# Minibinder replacements against dihydroneopterin aldolase

The starting design was a 65-residue helical minibinder against dihydroneopterin aldolase from Chitinophagaceae. All structures and binding outcomes here came from prediction, not measurement.

Target: MEAVMQIELQKIRLYGYHGFDAGEEIVGGEYEVNILTSYIPVDIVINKIEETIDYTVLLEVVKQRMERPTLLLETLATEIASEIIAKFSIVTAVEISIYKLHPPIENFQGSVGVTYKVKR

Starting design: MKLLTAEEEKRAINMIKKYPKESAKRILEFHYEKEKAMKEEGMEGSEEYRLTQQAIRILEKVIAQ

Computed backbone of the complex, before any changes:
């Protein structure tokens, strides 16, 4: 039997002052962050916090990094993923997506973003 | 970030005019909520409060046009 457990934080809404555009630096924007972490369970029954990934720690990693203004979303994604891997030895994979919900693009009503996937 | 001069503020208004109006309105709503929360915490003397007020002024001018 091969099992993979995934711990997800979806639709984390955060405000930040990231980007190349000088308007973004001044007024900022709203971001959506999604995180999926994977690990291989040691046992079929998981009863202890040490046997899994504490999602409150995942959230704090995201919140702290997103508080620092950064030019590229790619940089945010790779650094958050790297910190998660460093903090959780059981993590075998991380997928993170980061979206600007109100990008400064004329005549555009969507979001723009990056997705970064990394395996141990 | 530091407070913008009057000239820098004029340039910021021109840059932010390019945002879709709905995006500018959503961003303005965020700053109104931020300002309200800061008032409730007694932070009206802080630099962060003054920056929030400046962002509000810029966004209000953009939306009025």
């Amino acid at each position: 039997m091969e099992a993979v457990m995934q711990i997800e934080l979806q639709k984390i809404r955060l405000y930040g002052y990231h980007g190349f555009d000088a308007g973004e630096e001044i007024v900022g924007g709203e971001y959506e962050v999604n995180i999926l972490t994977s690990y291989i369970p040691v046992d079929i029954v998981i009863n202890k916090i040490e046997e899994t990934i504490d999602y409150t720690v995942l959230l704090e990693v995201v919140k702290q990094r997103m508080e620092r203004p950064t030019l590229l979303l790619e940089t945010l994604a790779t650094e958050i993923a790297s910190e998660i891997i460093a903090k959780f030895s059981i993590v075998t994979a991380v997928e993170i997506s980061i979206y600007k919900l109100h990008p400064p693009i004329e005549n555009f009503q969507g979001s723009v973003g990056v997705t970064y996937k990394v395996k141990r | 970030m530091k407070l913008l001069t009057a000239e820098e503020e004029k340039r910021a208004i021109n840059m932010i005019k390019k945002y879709p109006k709905e995006s500018a309105k959503r961003i303005l709503e965020f700053h109104y909520e931020k300002e309200k929360a800061m008032k409730e915490e007694g932070m009206e003397g802080s630099e962060e409060y003054r920056l929030t007020q400046q962002a509000i002024r810029i966004l209000e001018k953009v939306i009025a046009q």

The binder gathered around a target helix spanning A22 to V27. Binder M1 and L4 lay against target I26, while I16, I27, H31 and L59 surrounded target V27. Binder helix 2 also covered target Y15 and hydrogen-bonded to target Y17, and binder Y19 and S23 met the target loop carrying H102 and P104. Each step was compared with the parent, the best design up to that point.

## Step 1: M15Y

M15Y was predicted to improve binding and became the parent. In binder helix 1, methionine had rested on target A22, whereas tyrosine reached target D21, E24 and P104 and hydrogen-bonded to E24. Bridging the target's helix and its neighboring loop may have supplied the gain.

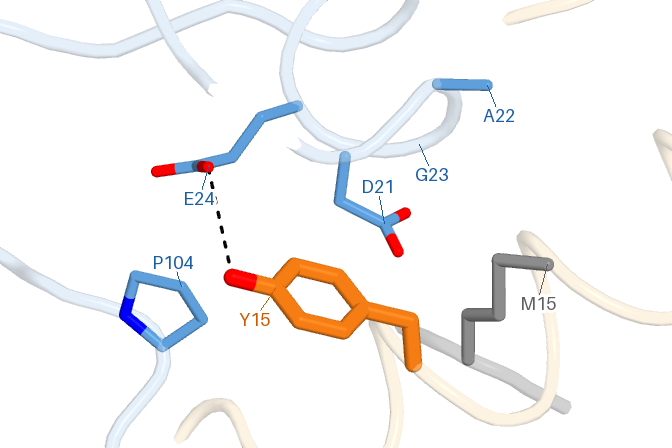
M15Y near target D21, A22, E24 and P104, with the old side chain gray, the new one orange and target residues blue. Dashes in these pictures mark polar contacts in a single prediction; a bond that most other predictions lack is treated as absent in the text.

## Step 2: A55K

A55K was computed to be unfavorable. The alanine in binder helix 3 had fitted against target I26 and V27. Lysine stayed on I26 and hydrogen-bonded to its backbone, but left V27, and the pose shifted. A long, charged side chain probably suited this nonpolar patch poorly.

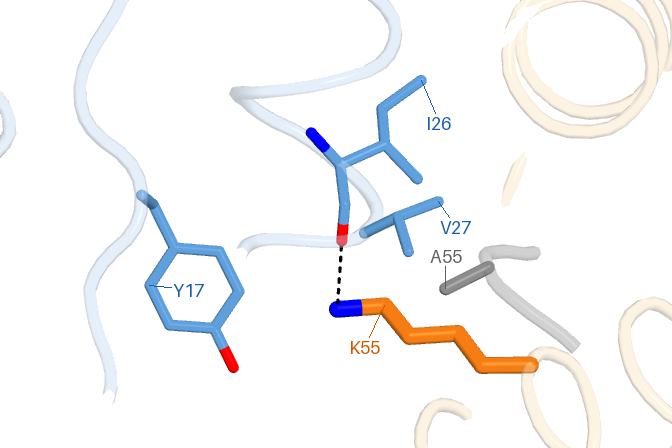
A55K beside target Y17, I26 and V27.

## Step 3: L4F + A55K

L4F + A55K was predicted to impair binding severely. Both original binder residues had touched target I26, L4 from the N-terminal loop and A55 from helix 3. The variant could not be placed reliably on the target, so its contacts offered no explanation.

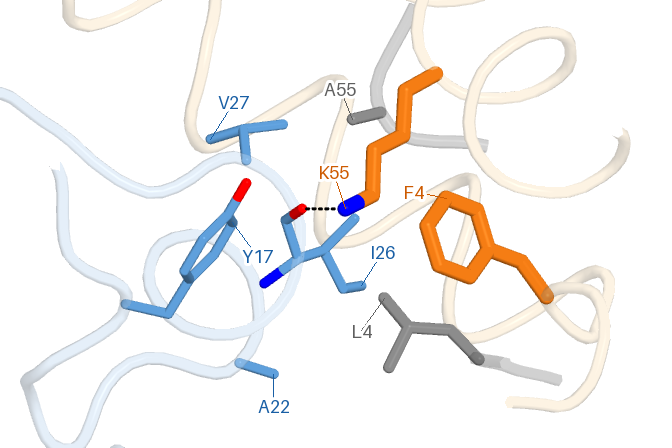
L4F + A55K with target Y17, A22, I26 and V27.

## Step 4: S23D + H31M

This pair in binder helix 2 was predicted to be damaging. Aspartate sat closer to target H102 than serine had. Methionine kept the histidine's contact with target Y15 and V27, but could not make its hydrogen bonds to Y17 and the V27 backbone. That loss was a plausible cause, though neither replacement was tested alone.

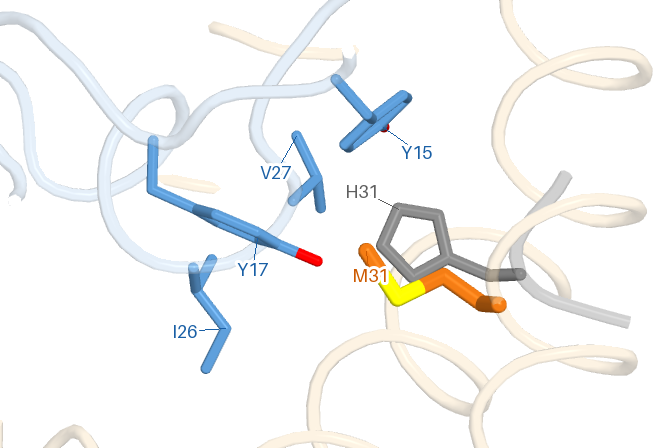
H31M among target Y15, Y17, I26 and V27.

## Step 5: A12P

Binding was predicted to suffer with A12P. Alanine had only grazed target G23, and proline merely brushed A22, G23 and I26. Lacking a backbone NH, proline may have distorted binder helix 1, where nearby Y15 lost its hydrogen bond to target E24.

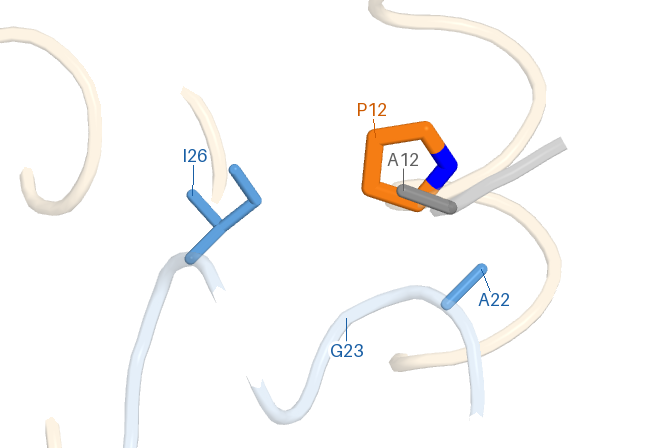
A12P near target A22, G23 and I26.

## Step 6: L4F

Alone, L4F was computed to be unfavorable. Phenylalanine added target E25 to leucine's contact with I26, but binder R26 lost its salt bridge to target E30, and binder I16 left target G23. The ring may have disturbed the wider fit. Both halves of step 3 thus carried a predicted cost.

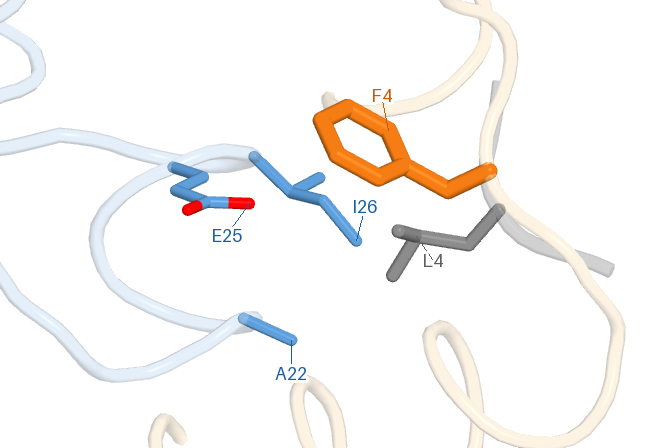
L4F beside target A22, E25 and I26.

## Step 7: P20F + S23K

P20F + S23K was predicted to impair binding. Binder loop residue P20 had skimmed target P103, I105 and F108, and S23 had skimmed H102. Both new side chains settled against H102. Crowding there, or a looser binder loop without proline, could have been responsible.

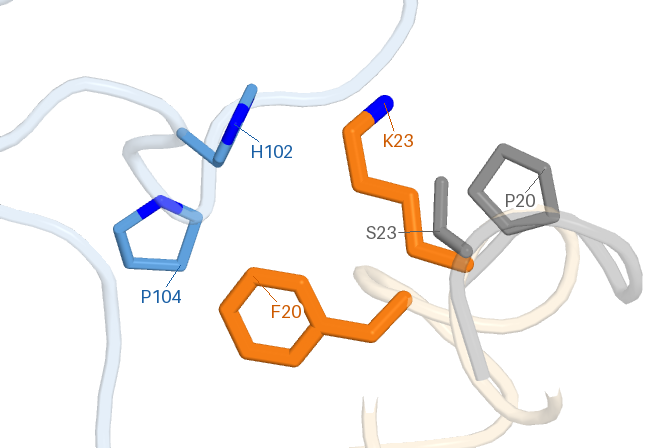
P20F + S23K near target H102 and P104, with the old binder superimposed on the new pose.

## Step 8: Y15M + A55L

Y15M + A55L was predicted to be tolerated, with no clear change, and the parent stayed. The restored methionine could not make tyrosine's hydrogen bond, but now reached target D21, E24 and P104, as well as G23 and V27. Leucine only brushed target I26. Covering the surface near P104 may have mattered more than tyrosine itself, although the two effects could not be separated.

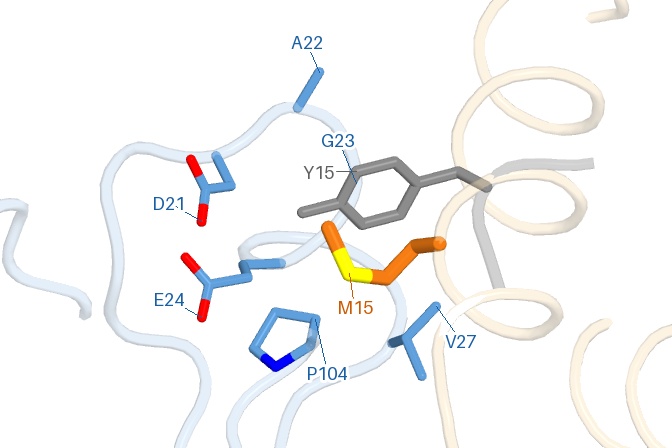
Y15M near target D21, E24, V27 and P104, with the old binder superimposed on the new pose.

## Step 9: I27P

I27P was computed to be about neutral and was not carried forward. Isoleucine in binder helix 2 had leaned on target V27, while proline lightly touched target Y15 and V27. Binder I58 gained contact with V27, perhaps compensating.

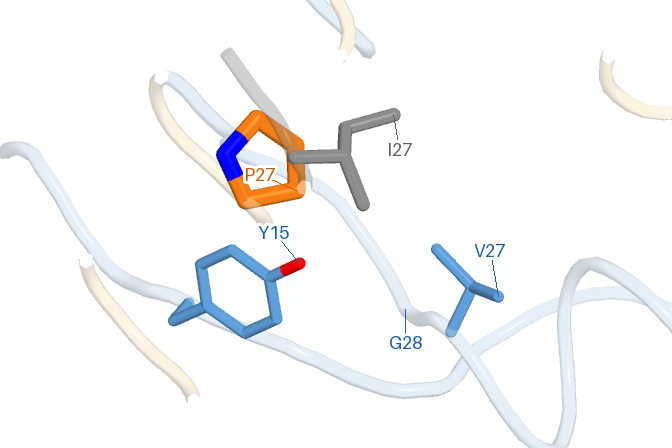
I27P near target Y15, V27 and G28.

## Step 10: A55S

A55S was predicted to be damaging. Like lysine, serine hydrogen-bonded to the backbone of target I26, but it gave up alanine's nonpolar contact with I26 and V27. Since serine is small, polarity seemed a likelier problem than bulk.

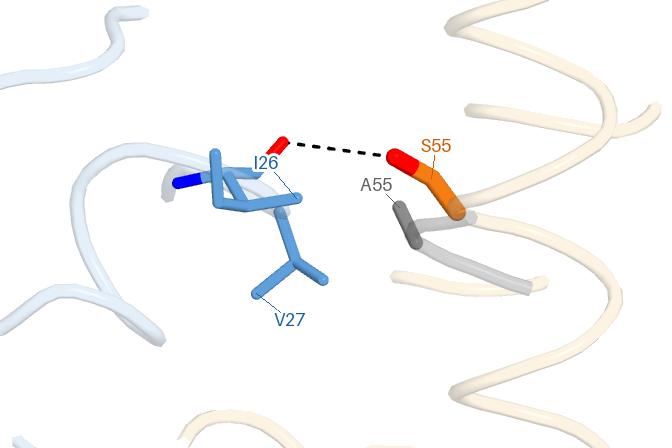
A55S beside target I26 and V27.

## Step 11: K34A

K34A was predicted to impair binding. The lysine in binder helix 2 had hydrogen-bonded to target Y17, whereas alanine made no lasting contact. A long donor side chain was probably needed to reach that tyrosine.

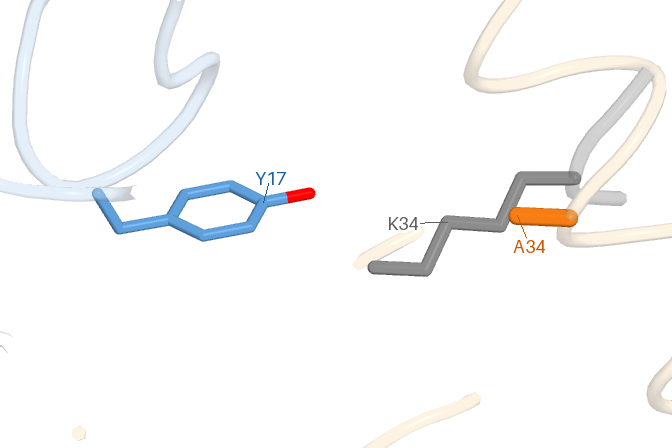
K34A near target Y17.

## Step 12: A55F

The computed effect of A55F was unfavorable. Phenylalanine touched target I26 and V27 as alanine had, but the pose moved, and binder I16 and K18 left target G23 and P104, respectively. Though nonpolar, the rigid ring apparently did not fit without displacing the binder.

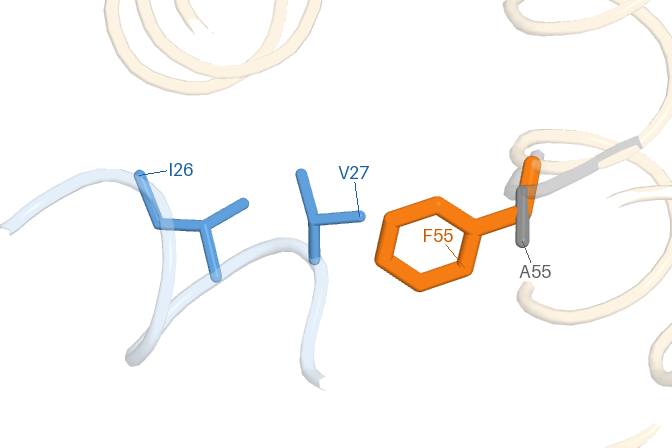
A55F against target I26 and V27, with the old binder superimposed on the new pose.

## Step 13: Y19I + K61E

Y19I + K61E was predicted to be advantageous and became the parent. Isoleucine in the binder loop kept tyrosine's contact with target P104, and neither residue at position 61, in helix 3, engaged the target steadily. Binder I16 gained target E24, K18 gained I105, and S23 hydrogen-bonded to H102.

A smaller residue at 19 may have let the binder settle against the target loop, but the charge reversal could also have contributed. Binder Y15 lost its hydrogen bond to target E24, suggesting that bond was dispensable.

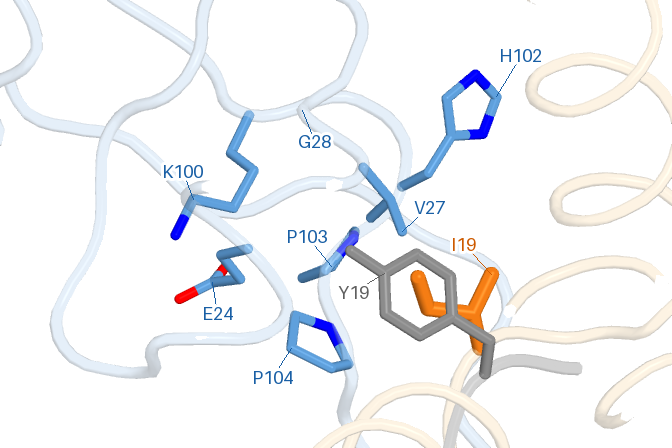
Y19I near target E24, V27, H102, P103 and P104.

## Step 14: R26A

R26A was predicted to weaken binding. The arginine in binder helix 2 had formed a salt bridge with target E30 while lying near the like-charged target R13. Alanine lost touch with both, so the bridge seemingly outweighed any repulsion.

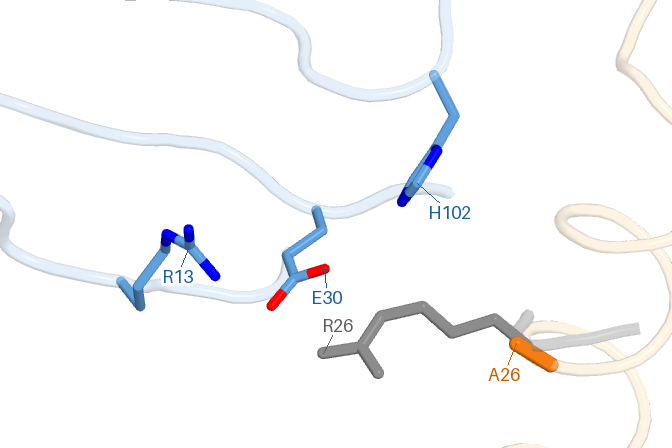
R26A near target R13, E30 and H102.

## Step 15: F30Y

F30Y was predicted to leave binding essentially unchanged, and the parent was retained. Either ring in binder helix 2 lay against target Y15, and the added hydroxyl found no hydrogen-bond partner on the target.

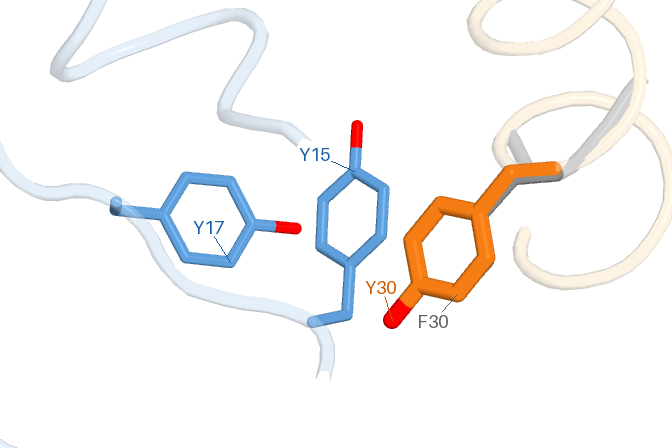
F30Y beside target Y15 and Y17.

## Step 16: I27P

On the parent carrying Y19I + K61E, I27P was predicted to improve binding and was kept. Here isoleucine had rested on target H102 rather than V27, and proline moved the contact to target Y15. Binder H31 lost its hydrogen bond to the target V27 backbone. The contacts did not clearly explain the gain, but the contrast with step 9 suggested that it depended on the surrounding sequence.

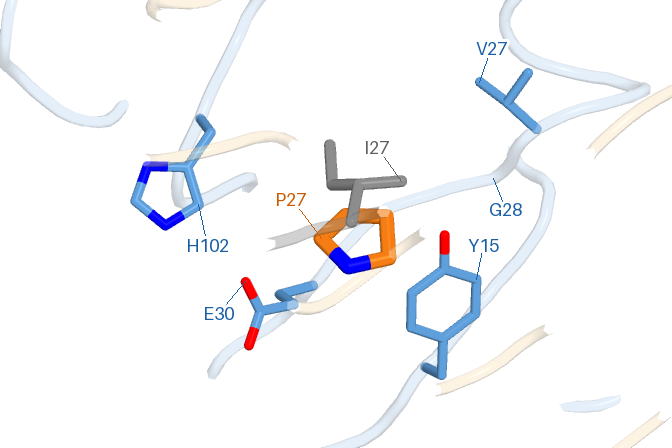
I27P among target Y15, V27, G28, E30 and H102.

## The final design: M15Y + Y19I + I27P + K61E

The design from step 16 was the best overall. Its predicted binding was far better than that of the start, and its interface was modelled with confidence.

Final design: MKLLTAEEEKRAINYIKKIPKESAKRPLEFHYEKEKAMKEEGMEGSEEYRLTQQAIRILEEVIAQ

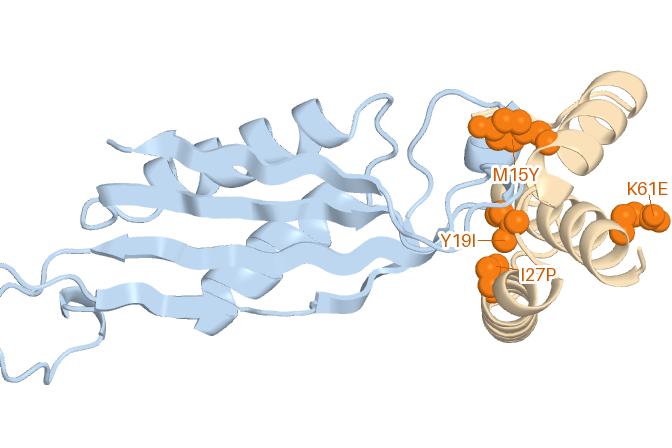
The final complex, with the target pale blue, the binder pale orange and side chains that differ from the start as orange spheres.

## What the predictions favored

The predictions favored close, mostly nonpolar cover for target I26 and V27, supplied by binder L4, I16, A55, I58 and L59. Alanine suited position 55, and leucine was tolerated in its one pairing. Target P104 was covered by binder Y15, K18 and I19, with Y15 also spanning target D21 and E24. Target Y15 accepted either phenylalanine or tyrosine at binder position 30, with proline at 27 helping only in the later parent.

The favored polar contacts were a long donor at binder position 34 for target Y17 and a positive side chain at 26 for target E30. Binder H31 and S23, hydrogen-bonded to target Y17 and H102, also seemed worth keeping, though they were changed only in pairs.

The predictions argued against polar or aromatic residues at binder position 55, phenylalanine at 4, proline at 12, and trimming R26 or K34 to alanine.